Student: The target is an Immunity protein 35 domain-containing protein from Actinomycetes. Its site is mostly loops, facing helices 3 and 4 of a 91-residue minibinder.

Target: MISRDEADRIARDYVAREFPPMEGAEDIVIDDAATIERPYGWLFTCATATYVRTRDPDQGLAGVGPLLILREDGRLIPYTSIYTNEAALREYEQQHGVELG

Starting binder: PSLEKVEEIKENLEKIIKKGYDKKVVKSVLDGLEKIIDSMDPKKKRILEGLYEELKDLYDYYTAHPKKDKGKKNQRARNISKQILSVLESN

Here is the predicted structure of the unmutated complex.
Amino acid sequence: MISRDEADRIARDYVAREFPPMEGAEDIVIDDAATIERPYGWLFTCATATYVRTRDPDQGLAGVGPLLILREDGRLIPYTSIYTNEAALREYEQQHGVELG
Amino acid sequence: PSLEKVEEIKENLEKIIKKGYDKKVVKSVLDGLEKIIDSMDPKKKRILEGLYEELKDLYDYYTAHPKKDKGKKNQRARNISKQILSVLESN
Repeated sequence: MISRDEADRIARDYVAREFPPMEGAEDIVIDDAATIERPYGWLFTCATATYVRTRDPDQGLAGVGPLLILREDGRLIPYTSIYTNEAALREYEQQHGVELG
Repeated sequence: PSLEKVEEIKENLEKIIKKGYDKKVVKSVLDGLEKIIDSMDPKKKRILEGLYEELKDLYDYYTAHPKKDKGKKNQRARNISKQILSVLESN
């Protein structure tokens, strides 16, 4: 099983690898306030640095979906930006027979 | 979907990812997606329809405002394009 700190590193490394800085654009970052924990892992939300700072919806769309990182082994499951956090978690739970409290 | 059409879309997506927003290349991706989305399995179709709409909104906005927010334009185009490419490459 992995720790929350390890999950954070996996998520940040994924963002850095898949969405490297682009000239004249803001960085894509993890919105820590939006992280959802489940018994099976953590769902991280990606956003622009400006959105995280200001919460201005006109600044918000990163074009990056939620990232699920599994507690058991640190496996990363990326979802597209069309998924809400709840939709991503529901899809994972349905596909893997996960029982919720 | 036709393998030839899907490969053409993938090549254009890779151009956007590497070089950023280009109006003609983005339009080519939108046109290509319109031809193949209905032939995808239901899950992929739903996801691609959403991503298509995101890319189309971007295209429409920057057609009306071509000089606005250059960095955001390129960032949004790259990120949406990577998601579309990922869906086209998945099972």

Tutor: Every structure and binding outcome here is a computed prediction, not a laboratory measurement. Each step changes the best design so far, the incumbent.

Student: Briefly, what does Q75->F + R76->F do to binding?

Tutor: It greatly impairs predicted binding. In helix 4, Q75 hydrogen-bonds to the backbone of target E26 and touches A25 and I28, while R76 rests on target L61. The variant has no reliable placement. Phenylalanine cannot make that hydrogen bond, though either change could be responsible.

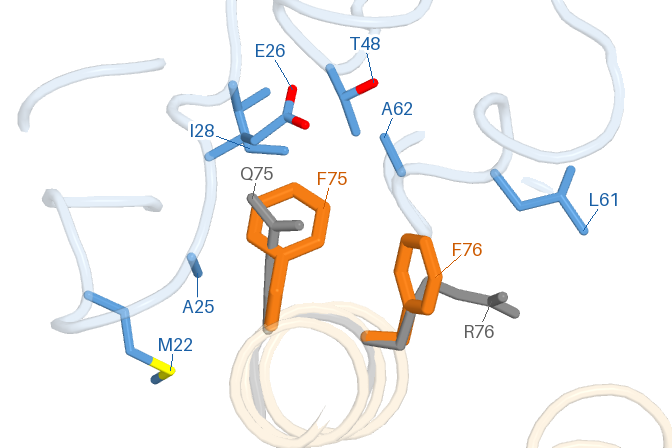
Q75->F + R76->F on the earlier pose near target E26, I28 and L61, with old side chains gray, new ones orange and target residues blue. Here and below, any dashes link polar atoms that lie close in one sampled model; only those that persist from model to model count as bonds in the text.

Student: If Q75->R were built, would it beat the incumbent?

Tutor: Probably not; it is predicted to fall short. Arginine keeps the bond to target E26 and reaches the P20 backbone, but leaves A25. Binder R78 loses its own bond to P20, so the two arginines may compete.

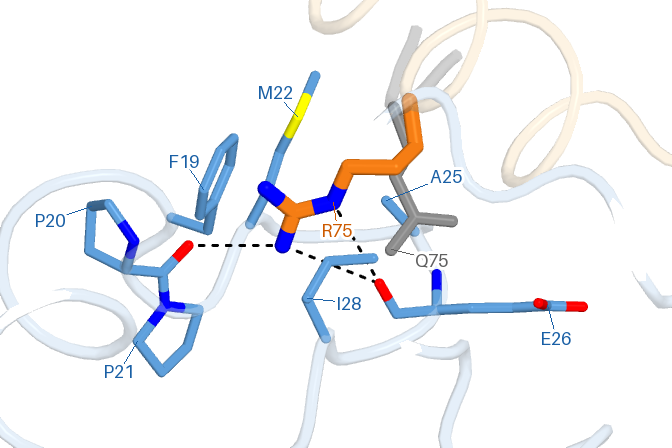
Q75->R near target P20, A25, E26 and I28.

Student: Can you help me understand how Q75->F + Q83->E affects recognition?

Tutor: Modelled recognition suffers badly, with no dependable pose. Q83, also in helix 4, originally hydrogen-bonds to target G63 and S81. The recurrence of F75 makes it a suspect, but neither change is isolated.

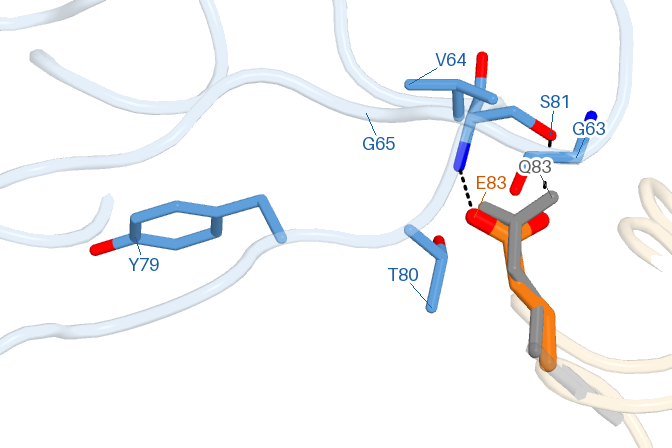
Q83->E near target G63, T80 and S81.

Student: Is I47->M + N79->D harmful or helpful?

Tutor: Neither; it is predicted to be roughly neutral, though the pose shifts. In helix 3, M47 keeps target I82 and Y83 but loses T80. In helix 4, N79 touches target F19, G63 and V64 and bonds to the A62 backbone, whereas D79 engages L61. The starting design stays.

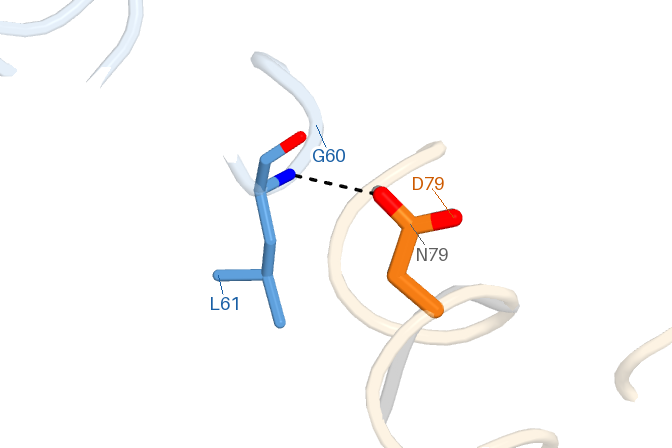
N79->D near target G60 and L61, with the old binder laid onto the new pose.

Student: I only have budget for improvements. Does E54->M + N79->Q + Q83->K qualify?

Tutor: It doesn't; predicted binding drops steeply, and no clear arrangement emerges. All three original residues make hydrogen bonds, including E54 in helix 3 to target S81. Changing their reach or chemistry together may disrupt that network.

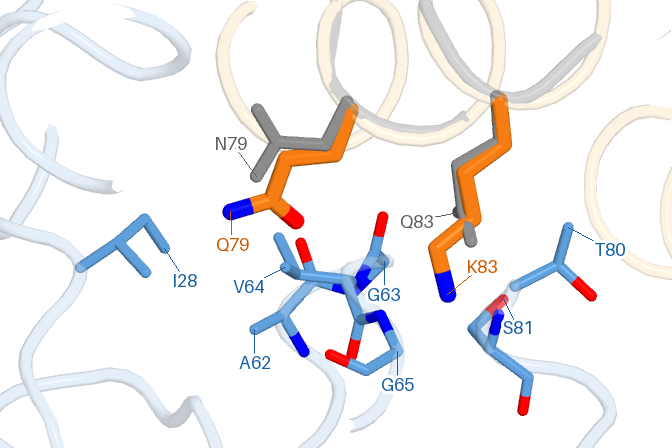
N79->Q + Q83->K on the earlier pose near target A62, G63 and S81.

Student: How does R46->H alter recognition?

Tutor: Computed recognition is about unchanged, so it is not kept. At this helix 3 position, both arginine and histidine only graze target I82.

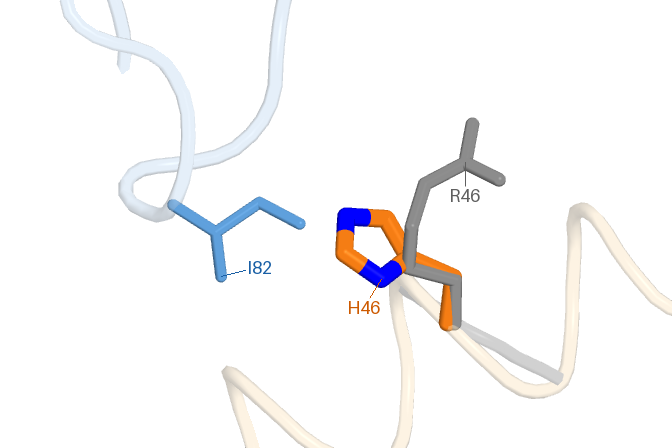
R46->H near target I82.

Student: Briefly, R46->L + R78->K and binding?

Tutor: The pair impairs predicted binding and leaves the pose uncertain. R78 in helix 4 lies against target F19 and M22 and bonds to the P20 backbone. Lysine keeps the charge but lacks arginine's broad, flat end, which may matter, as may the leucine.

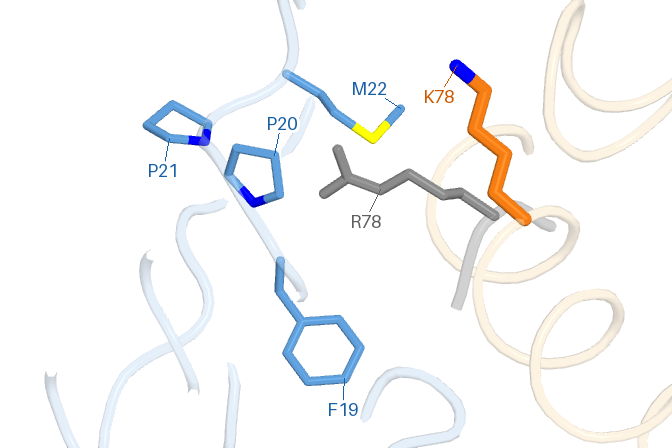
R78->K near target F19, P20 and M22.

Student: Would E54->I + R76->F beat the incumbent?

Tutor: Most likely, yes, by a wide predicted margin. Where R76 meets only target L61, F76 covers L61, A62 and G63; a flat ring plausibly suits these small or nonpolar residues. I54 trades a hydrogen bond to target S81 for packing, and binder Q75 gains a bond to the target's M22 backbone. The changes share the credit and both carry forward.

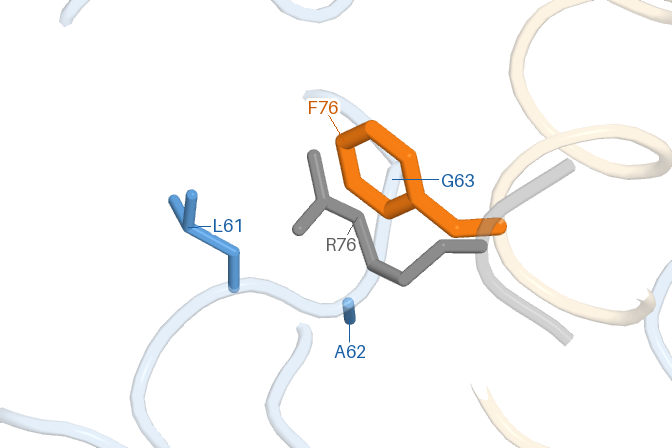
R76->F near target L61, A62 and G63.

Student: What effect does I54->L + Q75->R have on recognition?

Tutor: Predicted recognition suffers severely, without a trustworthy pose. I54 sits against target S81, and Q75 bonds to the backbone of target M22 and E26. Arginine at 75 is already unfavorable alone, so leucine's share is unclear.

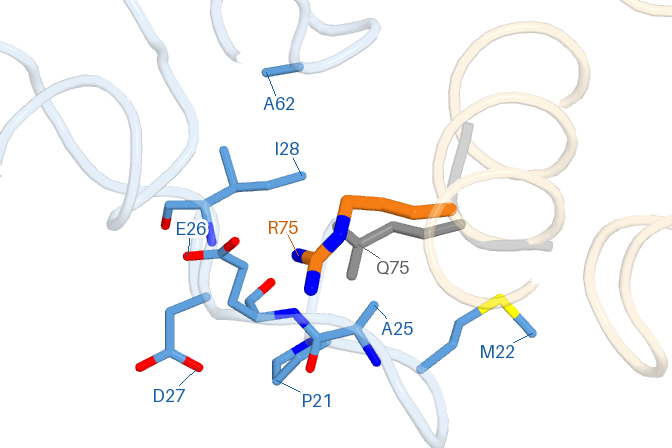
Q75->R on the earlier pose near target M22, E26 and I28.

Student: Is R46->M + R78->D harmful or helpful to the complex?

Tutor: Very harmful in the prediction, which finds no settled placement. R46 now hydrogen-bonds to target Y83 and forms a salt bridge with E91; methionine can do neither. Short, charged aspartate also seems a poor substitute for R78 against target F19, P20 and M22.

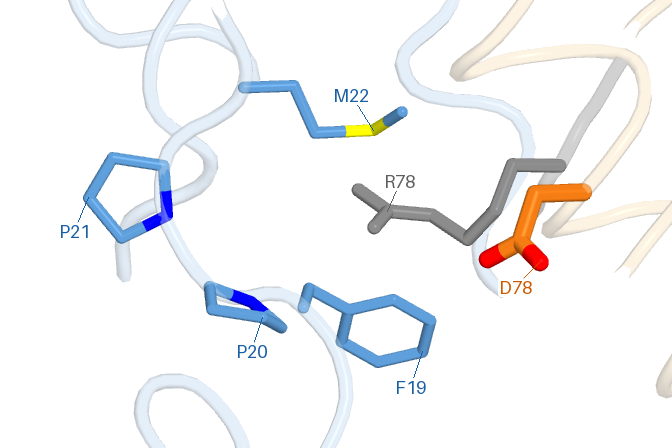
R78->D near target F19, P20 and M22.

Student: Does E49->K qualify for my budget?

Tutor: It qualifies; predicted binding goes up, and K49 is kept. Neither residue at this helix 3 position steadily touches the target, so contacts do not explain the gain.

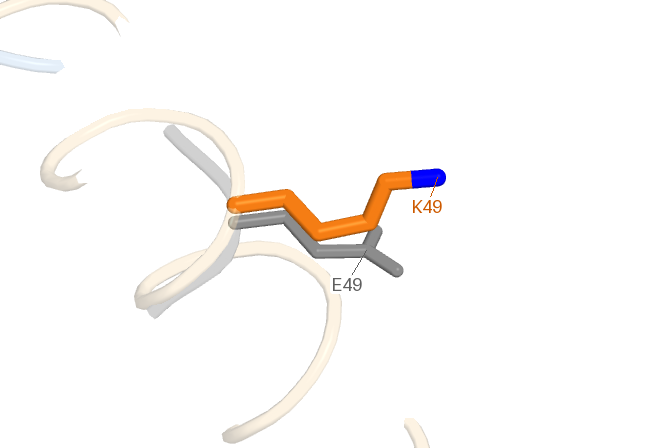
E49->K, with no target residue close enough to draw.

Student: How does K73->R + R78->F + Q83->E alter recognition?

Tutor: Modelled recognition improves, and all three carry forward. R73 in helix 4, like the lysine, has no steady partner. F78 keeps target M22 but gives up F19 and P20. E83 retains bonds to the backbone and side chain of target S81, and lies against G63 instead of bonding to it. Other contacts vanish, including binder I54 with S81, so neither the mechanism nor the responsible change is clear.

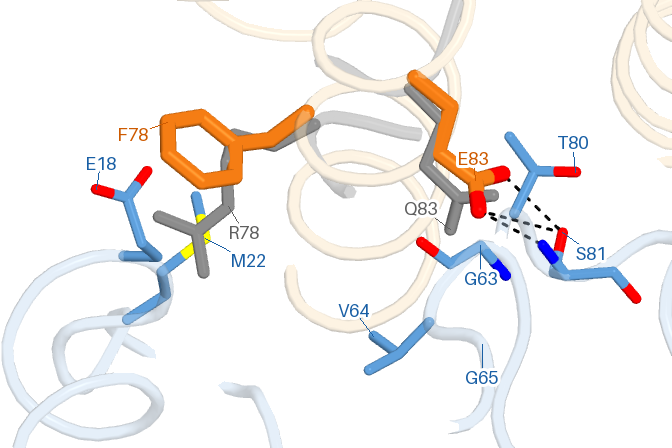
R78->F + Q83->E near target M22, G63, T80 and S81.

Student: Briefly, what does F78->Y + E83->Q do?

Tutor: It sharply impairs predicted binding. Y78 adds target F19, P20 and a bond to the E18 backbone, while Q83 regains its bond to target G63. The contacts don't explain the loss: more hydrogen bonds need not make a better design.

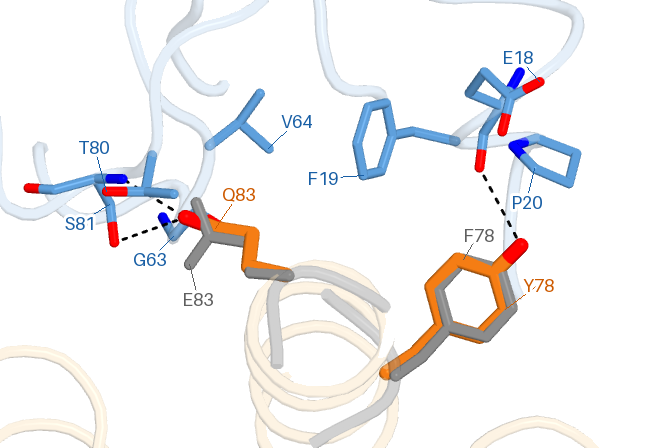
F78->Y + E83->Q near target E18, F19, G63 and S81.

Student: If built, would F76->H + N79->K beat the incumbent?

Tutor: Probably not; it is expected to fall far short. H76 loses phenylalanine's hold on target L61 and A62. K79 keeps asparagine's partners but brings a charge beside target F19 and V64. Either could be costly on this nonpolar surface.

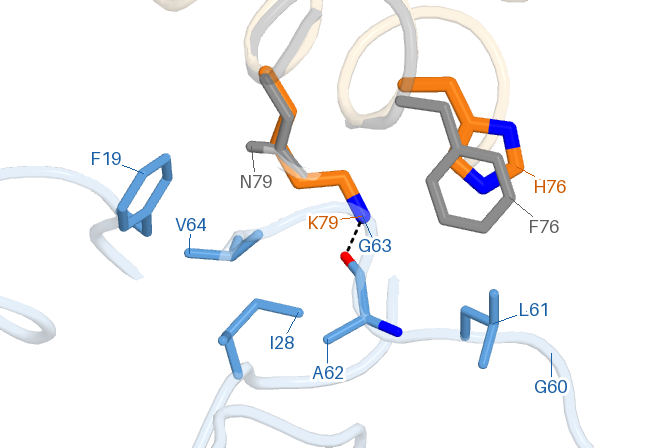
F76->H + N79->K near target F19, L61, A62 and V64.

Student: Help me understand the effect of N74->Q + E83->A.

Tutor: Computed recognition suffers greatly. Position 74 in helix 4 only brushes target M22 either way. Alanine loses glutamate's bonds to target S81 and scarcely reaches T80, making it the likelier cause.

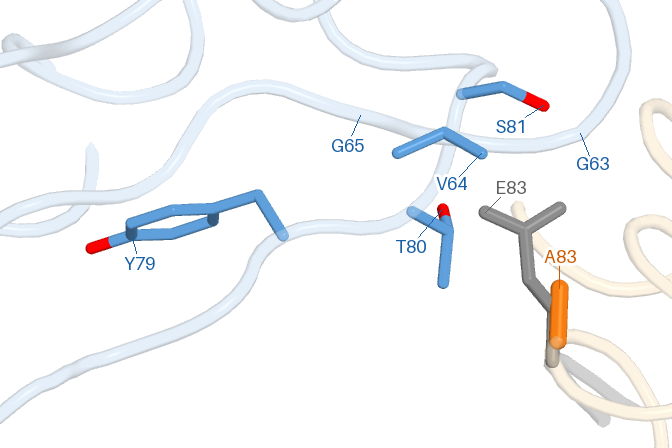
E83->A near target G63, T80 and S81.

Student: Is R46->H + K72->N + F78->L harmful or helpful?

Tutor: It is predicted to be very harmful. H46 loses target Y83 and E91, and L78 hardly reaches target M22. N72 in helix 4 gains a bond to the target's E26 backbone, apparently without compensating. Histidine's earlier neutrality may not carry over, because R46 now has partners to lose.

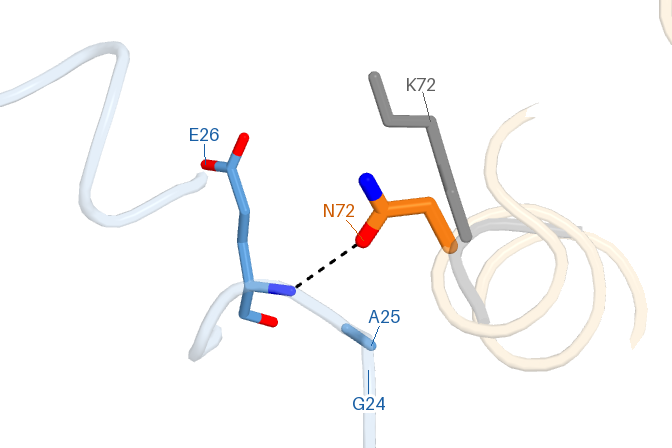
K72->N near target G24, A25 and E26.

Student: Does L51->R earn a place in my budget?

Tutor: It doesn't; predicted binding plunges, with no convincing pose. L51 in helix 3 nestles against target T80 and I82, where a long, charged side chain probably fits poorly.

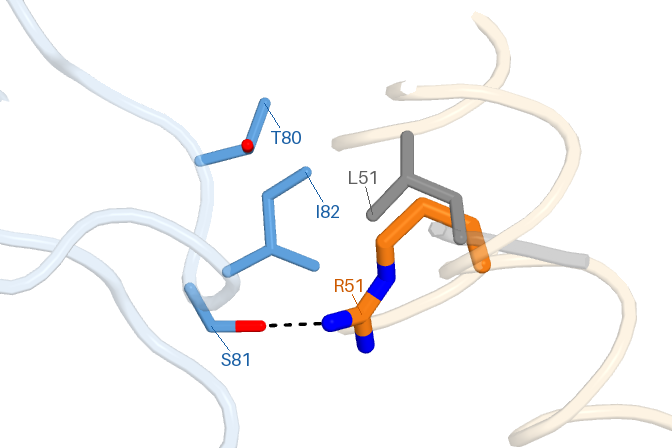
L51->R near target T80, S81 and I82.

Student: How does N74->W + E83->D alter recognition?

Tutor: Modelled recognition worsens greatly. W74 makes fuller contact with target M22, and D83 keeps the bonds to target S81 but leaves G63. Binder R46, I47 and Q75 lose target Y83, T80 and I28, respectively. The shorter acid or the bulky ring may disturb the wider fit.

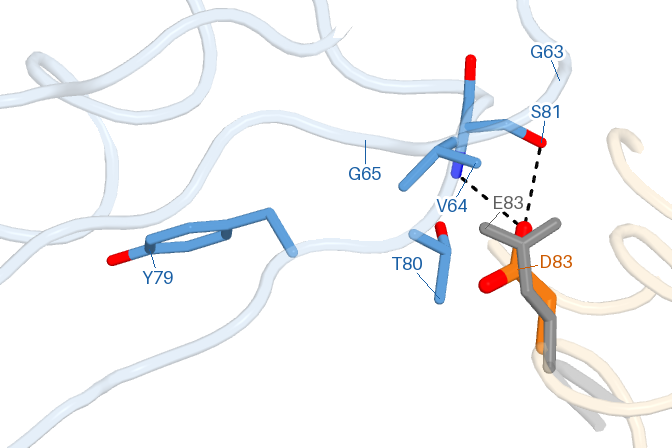
E83->D near target G63, T80 and S81.

Student: Briefly, K72->M and binding?

Tutor: It impairs predicted binding. Lysine skims target G24 and A25, whereas methionine settles against A25 and E26. Binder I47 loses target Y83, but the contacts offer no clear explanation.

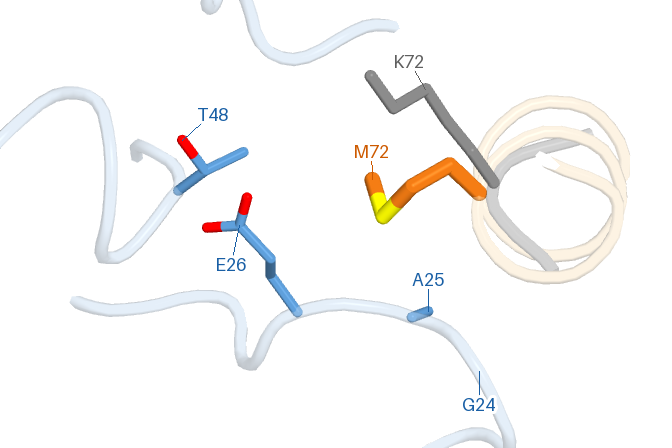
K72->M near target G24, A25 and E26.

Student: Which design is best overall?

Tutor: The incumbent carrying E49->K + E54->I + K73->R + R76->F + R78->F + Q83->E. It is predicted to bind far better than the start, with a confidently modelled interface.

Final binder: PSLEKVEEIKENLEKIIKKGYDKKVVKSVLDGLEKIIDSMDPKKKRILKGLYEILKDLYDYYTAHPKKDKGKRNQFAFNISKEILSVLESN

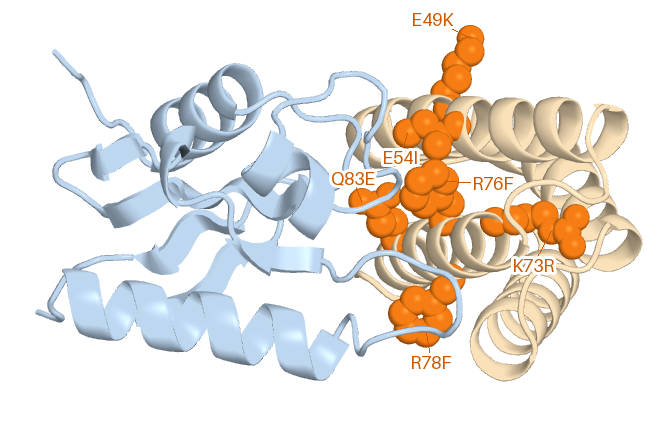
The final complex, with the target pale blue, the binder pale orange and side chains that differ from the start as orange spheres.

Student: What does this target want from a binder?

Tutor: On helix 4, the predictions favor rings against nonpolar loop residues: F76 on target L61 and A62, and F78 on target M22. Around them they favor polar side chains of suitable reach: Q75 and N79 bonding to the backbone of target E26 and A62, and E83 to target S81. K82, never varied, pairs with target E18.

On helix 3, they favor hydrophobic I47 and L51 against target T80 and I82, with positive K43 and R46 beside target E91. Lysine at binder position 49 is favored without any steady contact.

They argue against arginine at binder positions 51 and 75, and methionine at 72. With less certainty, because those changes come in groups, they also disfavor phenylalanine at 75, shortening E83, or replacing either of the phenylalanines at 76 and 78.